Student: How does a nanobody grip a mostly helical surface where greasy side chains lie among acids and small hydroxyl groups? The target is a bacterial SnoaL-like domain-containing protein.

Its sequence is: MATSTANVSLEQQNKELIADFMKVFSKGDVEAILSYLSPTATWWVAGTIDGISGTKSKAEFGEMLSSLSTATTTGAIRLTPLAWTAEGERVAVETESYAEMTNGRVYNNLYHFVFVVRDSKIESVKEFLDTEHTRAVFLAP

The starting nanobody is: EVQLVESGGGLVQAGESLRLSCAASGSIDNINAMGWYRQPPGKQREGVAAILDSGLTLYAESVKGRFAISKANAKNTVYLQMNSLRPEDTAVYYCKVQIVFRSYWGQGTQVTVSS

This is the structural model for those sequences.
């Protein structure tokens, strides 16, 4: 049964926005990535990983993204969404990451992201991931 | 082994300007971002402005259009030009330098804006 464009739900619109965001994120263009975030956006990373975990403002997140130009061979981390759940403004997505690091290591993590989307911009992100893998790849001597 | 030396703070009247500077020295290869944070009285430290290694500048909404960040790469120095200052801008201002995933902080410089 065909549906009109008027039947596209808020949840489906938000999922499409986040899918687009992940494609843009995977290219590593910091300005383009930040353009998806509202001015007041926050990005939280789970755990107690020094320099990485905790809540970041939009600007702080940009500073962290800038470090990828040094830390990864491509300047980016590729994000591949695997499974979606959305309700209202919230989009949860199971995601896999991949990056070849300049230190010779491979970063390959699994995530549960929760995005809050408001007015077609990302308002908040909670990033849940394997924190030991992150520490071992990014920070270990 | 990274040293940050801040200068330029002080007491000014609302509407006036100040220019902060922060010089980085020591083991400073691969600076990915330089920026300014501030801690208003009784509040948490908050981001003000950053300049990334790409040249992209980022500003808090409360200062956009009034503050300008710039850097002098040959001196590893970041500047914050603060125009049209308001009493709400009163804070200790801290220089921050990001080298990969390590953050380095200055000692802070007081900016006080009187009405």
């Amino acid at each position: 049964m065909a549906t009109s464009t008027a039947n596209v739900s808020l949840e489906q619109q938000n999922k499409e926005l986040i899918a687009d965001f992940m494609k843009v994120f995977s290219k590593g263009d910091v300005e383009a990535i930040l353009s998806y975030l509202s001015p007041t956006a926050t990005w939280w990373v789970a755990g107690t990983i020094d320099g990485i975990s905790g809540t970041k403002s939009k600007a702080e997140f940009g500073e962290m993204l800038s470090s990828l130009s040094t830390a990864t061979t491509t300047g980016a981390i590729r994000l591949t969404p695997l499974a979606w759940t959305a309700e209202g403004e919230r989009v949860a997505v199971e995601t896999e990451s991949y990056a070849e690091m300049t230190n010779g290591r491979v970063y390959n993590n699994l995530y549960h992201f929760v995005f809050v989307v408001r007015d077609s911009k990302i308002e908040s992100v909670k990033e849940f991931l394997d924190t030991e893998h992150t520490r071992a790849v990014f920070l270990a001597p | 082994e990274v040293q940050l030396v801040e200068s330029g703070g002080g007491l000014v009247q609302a509407g006036e300007s100040l220019r902060l500077s922060c010089a980085a020295s020591g083991s400073i290869d691969n600076i990915n971002a330089m920026g300014w944070y501030r801690q208003p009285p009784g509040k948490q430290r908050e981001g003000v402005a950053a300049i990334l290694d790409s040249g992209l500048t980022l500003y808090a909404e409360s200062v956009k259009g009034r503050f300008a960040i710039s850097k002098a790469n040959a001196k590893n120095t970041v500047y914050l030009q603060m125009n049209s200052l308001r009493p709400e801008d009163t804070a200790v201002y801290y220089c921050k330098v990001q080298i990969v995933f390590r953050s380095y902080w200055g000692q802070g410089t007081q900016v006080t804006v009187s009405s």

Tutor: It has to cover nonpolar surface while giving partners to any polar groups it takes out of water. All structures and outcomes here are computed, with no experiment to confirm them. Numbering runs sequentially along each chain, not by an antibody scheme.

Student: What do D53N and L56I in CDR2 do?

Tutor: That design is predicted to bind worse. Asp53 hydrogen-bonds to target Ser66 and Ser69, and Leu56 rests against target Glu31. After the replacements the binder shifts, Asn53 makes a backbone hydrogen bond to target Asp50, and Ile56 has no stable partner. The starting design remains the current lead.

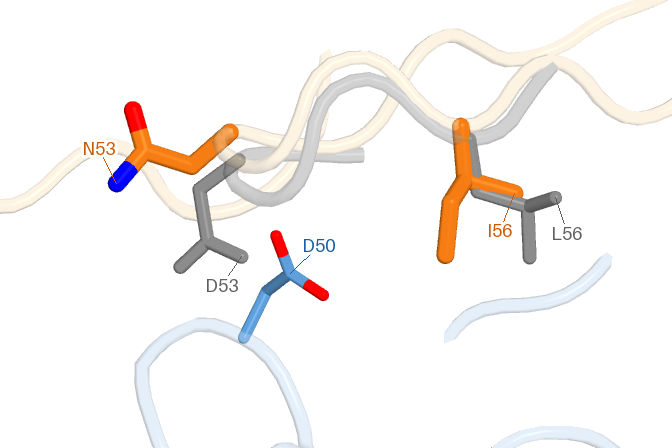
D53N and L56I near target Asp50, with the old binder overlaid on the new pose, old side chains gray, new ones orange and target residues blue. Only one of the repeated predictions is pictured each time, with dashes for its possible hydrogen bonds; the text goes by what most predictions agree on, which may be fewer bonds.

Student: And D53N with A33V in CDR1?

Tutor: Predicted binding is worse. Val33 touches target Glu63 as alanine does, but Asn53 only grazes target Ser66 and Thr70, and binder Asn32 loses its packing against target Ser66 and Ser67. Either replacement could be disturbing this polar patch.

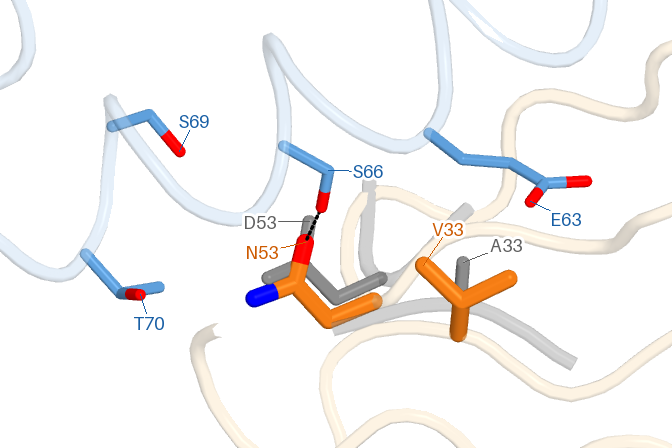
D53N and A33V with target Glu63, Ser66, Ser69 and Thr70.

Student: What about L58Y in CDR2 with K96S in CDR3?

Tutor: The pair is predicted to bind worse. Serine cannot keep Lys96's salt bridge to target Glu63. The binder also docks differently, with position 58 leaving target Leu34 and Ala59 for Arg135, Ala140 and Pro141. The charge pair may help set the orientation, though its effect isn't isolated.

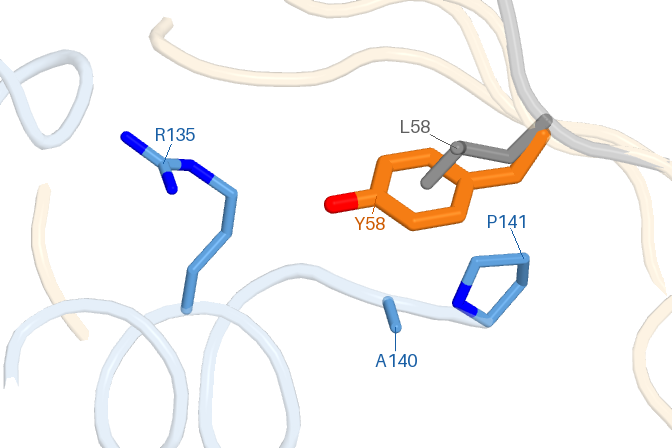
L58Y with target Arg135, Ala140 and Pro141, the old binder overlaid on the new pose.

Student: What does V100A do in CDR3?

Tutor: It makes predicted binding far worse. Val100 lies against target Thr70 and makes a backbone hydrogen bond to target Ser67, whereas the alanine design has no reliable placement. The branched side chain may help hold the loop in shape.

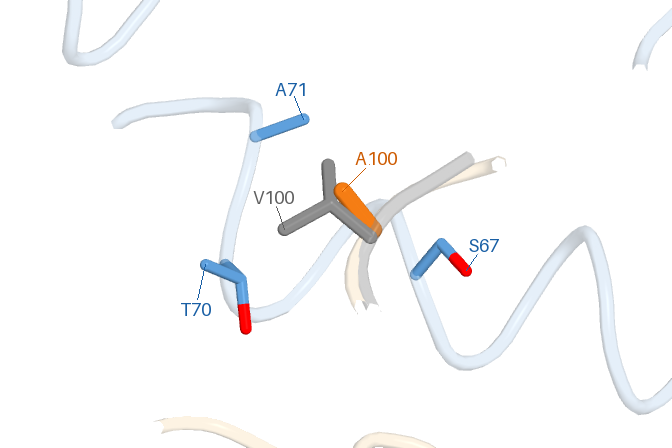
V100A overlaid on the earlier pose, with target Ser67, Thr70 and Ala71.

Student: How about I28V in CDR1 with S54D in CDR2?

Tutor: This design is expected to bind far worse, and its position on the target is uncertain. Neither original residue touches the target consistently, so the contacts don't explain the loss.

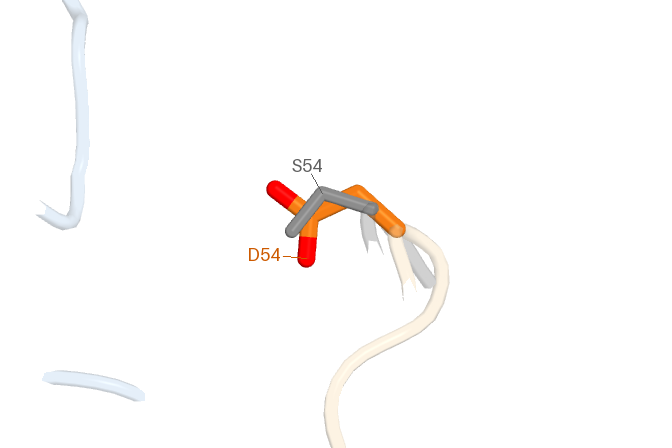
S54D, with no target residue close enough to draw.

Student: And L56I with Q98V in CDR3?

Tutor: Together they are predicted to bind better, and both enter the current lead. Ile56 reaches target Val30 as well as Glu31. Val98 settles against target Glu63, which glutamine only brushes. The backbone hydrogen bond to target Ser67 passes from binder Val100 to Phe101, while binder Ala50 leaves Glu63. Added nonpolar packing plausibly helps, but neither replacement can take sole credit.

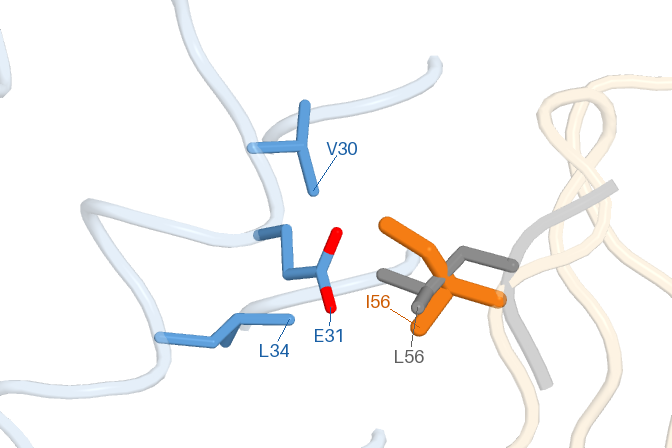
L56I with target Val30, Glu31 and Leu34.

Student: What follows from V98A?

Tutor: Binding is predicted to be worse. Alanine hardly reaches target Glu63, and binder Phe101 loses contact with target Met64. Valine's extra carbons probably cover the nonpolar stem of that glutamate.

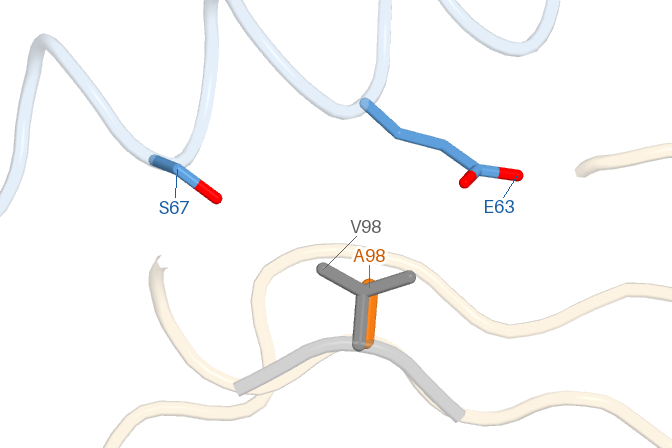
V98A with target Glu63 and Ser67.

Student: How does L58F fare?

Tutor: It is predicted to bind better and joins the current lead. Binder Phe58 keeps leucine's contacts with target Leu34 and Ala59 and adds the target's Lys58. Binder Ile56 now reaches Leu34 too, and framework Tyr37 hydrogen-bonds to target Glu60. The broad ring seems to suit a ledge formed by nonpolar side chains and the lysine's carbon chain.

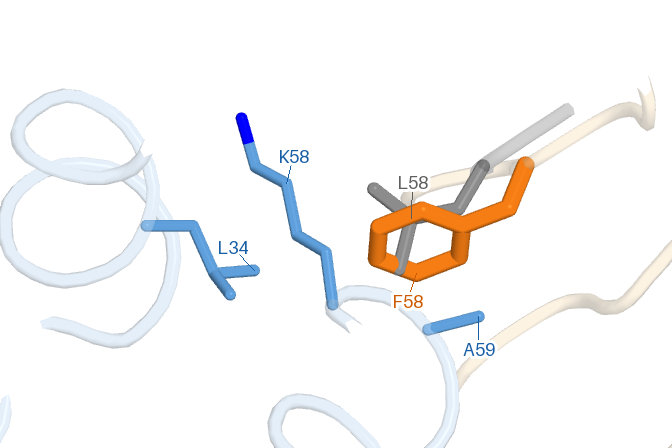
L58F with target Leu34, Lys58 and Ala59.

Student: What about F58V with F101M in CDR3?

Tutor: Predicted binding is far worse. Val58 no longer reaches target Leu34. Phe101 nestles among target Ile52, Met64, Ser67, Leu68, Ala71 and Phe138, but methionine retains only Ile52 and Phe138. Both replacements remove a ring and lose packing, so either could contribute.

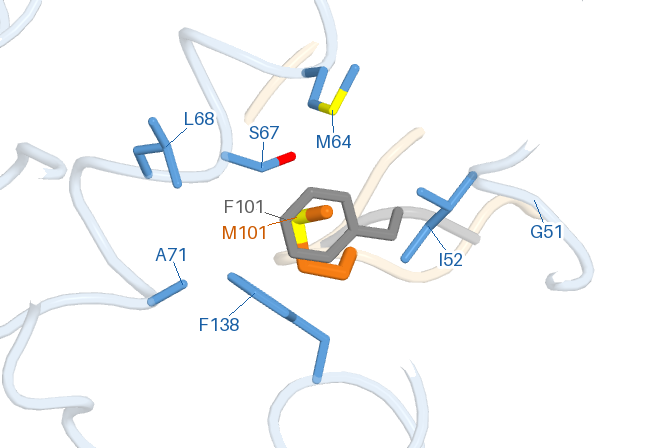
F101M with target Gly51, Ile52, Met64, Ser67, Leu68, Ala71 and Phe138.

Student: And I56V with F101T?

Tutor: That design is predicted to bind far worse, with no dependable arrangement of the complex. Small, polar threonine probably cannot fill Phe101's hydrophobic pocket, though shortening Ile56 beside target Val30, Glu31 and Leu34 may also matter.

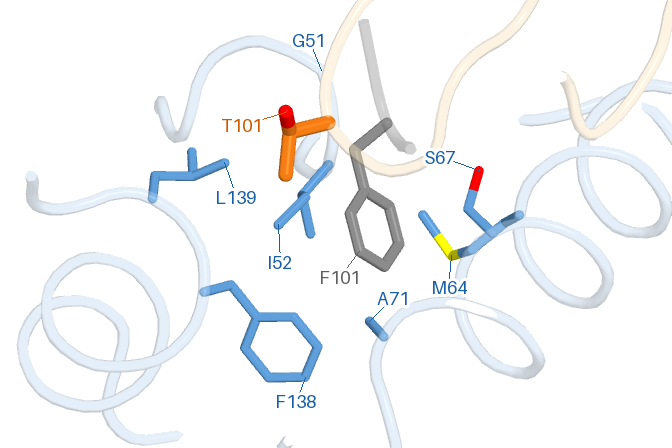
F101T overlaid on the earlier pose, with target Gly51, Ile52, Met64, Ser67, Ala71, Phe138 and Leu139.

Student: What happens with N32V in CDR1?

Tutor: Predicted binding is about the same, and the current lead stays. Valine gives up Asn32's hydrogen bonds to target Ser66 and Thr70 but still lies against Ser66 and Ser67, while binder Asn30 gains packing against that threonine. Those bonds may be worth little more than bonds to water.

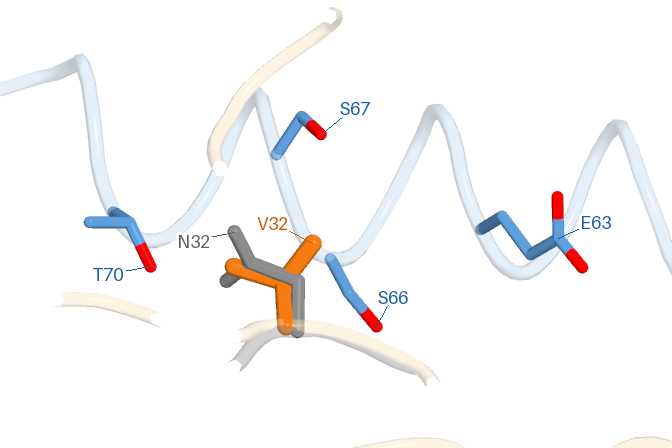
N32V with target Glu63, Ser66, Ser67 and Thr70.

Student: And D53Q with I56L?

Tutor: They leave predicted binding essentially unchanged, and neither is kept. Position 53 only skims the target before and after. Leu56 holds target Glu31 but loses Val30 and Leu34, suggesting that isoleucine's extra contacts are dispensable here, unless Gln53 compensates.

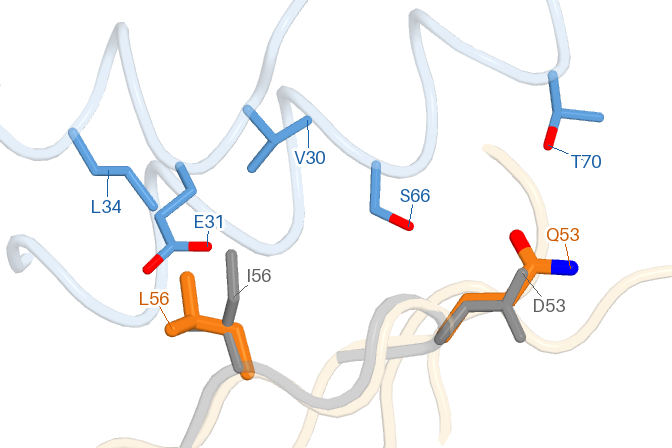
I56L and D53Q with target Val30, Glu31, Leu34, Ser66 and Thr70.

Student: What does A33N do?

Tutor: The design is predicted to bind far worse. Both side chains sit against target Glu63, so the contacts offer no clear cause. Perhaps a larger, polar group fits poorly beside that acid.

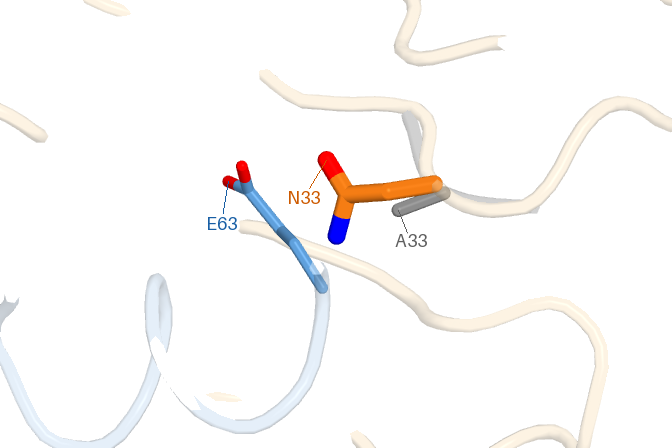
A33N with target Glu63.

Student: How about F58P?

Tutor: Far worse binding is predicted. Proline keeps target Ala59 but loses target Leu34 and Lys58, and binder Ile56 also lets go of Leu34. Proline covers less surface and, lacking a backbone NH, may distort the strand.

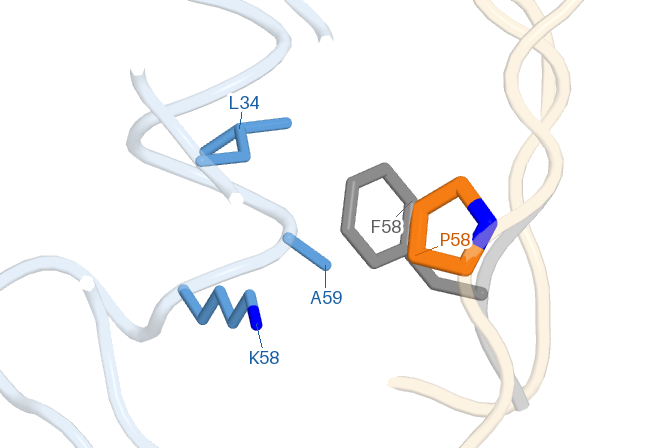
F58P with target Leu34, Lys58 and Ala59.

Student: And L52F in CDR2?

Tutor: It is predicted to bind far worse. Leu52 fits against target Gly62 and Glu63. Phenylalanine adds target Val30, but binder Ile56 loses target Leu34 and binder Asn32 loses a backbone hydrogen bond to target Ser66. The ring may crowd its neighbours.

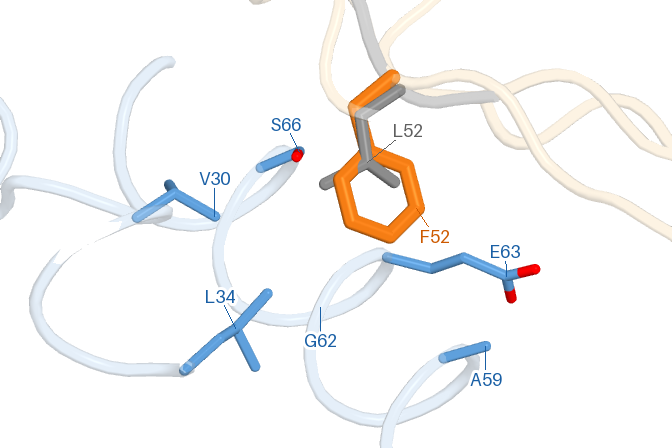
L52F with target Val30, Leu34, Ala59, Gly62, Glu63 and Ser66.

Student: What about L52W?

Tutor: Predicted binding is again far worse. Tryptophan keeps leucine's partners and adds target Val30, Leu34 and Ser66, while binder Ile56 loses Val30 and Leu34. Both aromatic replacements suggest limited room, where touching more residues need not mean a better fit.

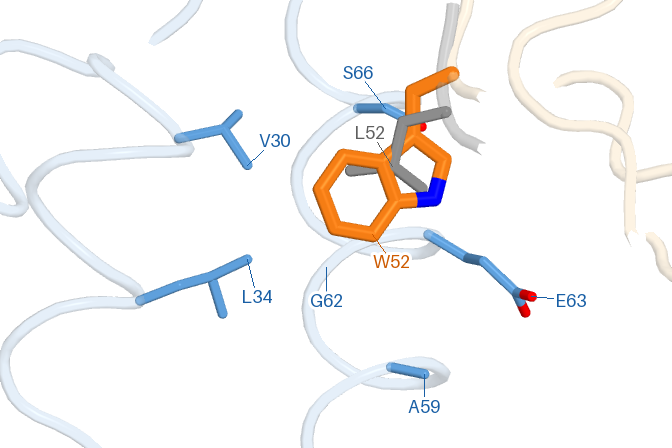
L52W with target Val30, Leu34, Ala59, Gly62, Glu63 and Ser66.

Student: How do N32R and V100Y fare?

Tutor: They are predicted to bind worse. Arg32 lies along target Ser66, Ser67 and Thr70 without asparagine's hydrogen bonds. Tyr100 trades target Thr70 for Ala71 and Leu139 and hydrogen-bonds to the backbone of target Phe138. Binder Arg102 gains a salt bridge to target Asp50, yet these gains apparently fail to offset the changes around Thr70.

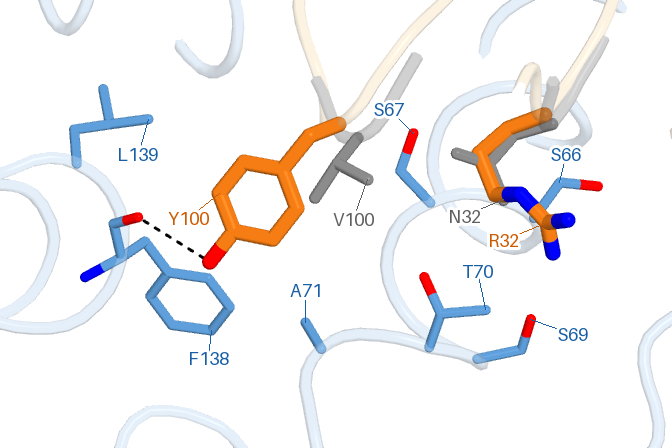
N32R and V100Y with target Ser66, Ser67, Ser69, Thr70, Ala71, Phe138 and Leu139.

Student: And V100S with R102Y in CDR3?

Tutor: This design is expected to bind far worse and cannot be placed reliably. In the current lead, Arg102 only grazes target Leu139, while Val100 rests on target Thr70. Since V100A alone has a similar effect, losing valine is a plausible cause, though Tyr102 may contribute.

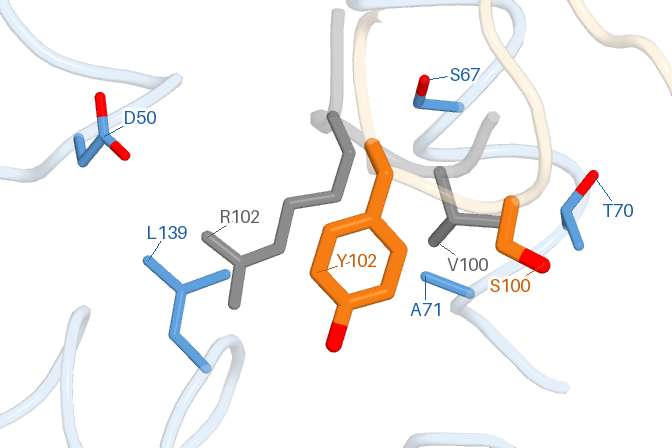
V100S and R102Y overlaid on the earlier pose, with target Asp50, Ser67, Thr70, Ala71 and Leu139.

Student: Which design is best overall?

Tutor: The one carrying L56I, L58F and Q98V. It is predicted to bind far better than the start, with a confidently modelled interface.

Its sequence is: EVQLVESGGGLVQAGESLRLSCAASGSIDNINAMGWYRQPPGKQREGVAAILDSGITFYAESVKGRFAISKANAKNTVYLQMNSLRPEDTAVYYCKVVIVFRSYWGQGTQVTVSS

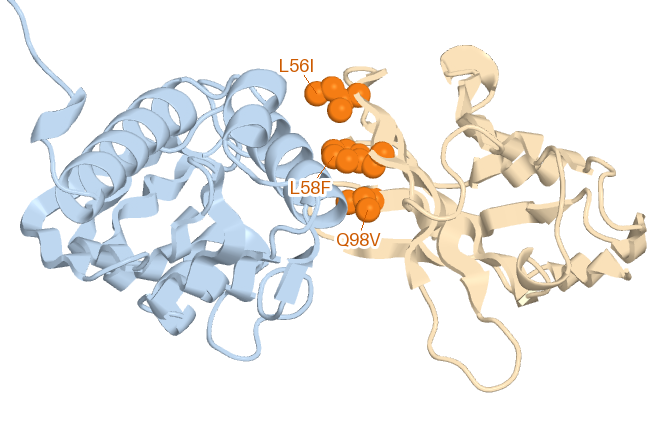
The final complex, with the target pale blue, the binder pale orange and side chains that differ from the start as orange spheres.

Student: So what does this target want from a binder?

Tutor: The predictions favor aromatic rings on two nonpolar patches: Phe101 in the pocket around target Ile52, Met64 and Phe138, and Phe58 against target Leu34, Lys58 and Ala59. Between them, target Glu63 is best served by a small Ala33, a branched Val98, a medium-sized Leu52 and probably the positive charge of Lys96. Valine is also favored at binder position 100, beside target Thr70, while binder positions 32, 53 and 56 appear to tolerate some changes. The predictions argue against aromatic bulk at 52, asparagine at 33, shrinking 98 or 100, and giving up the ring at 58 or, most likely, at 101.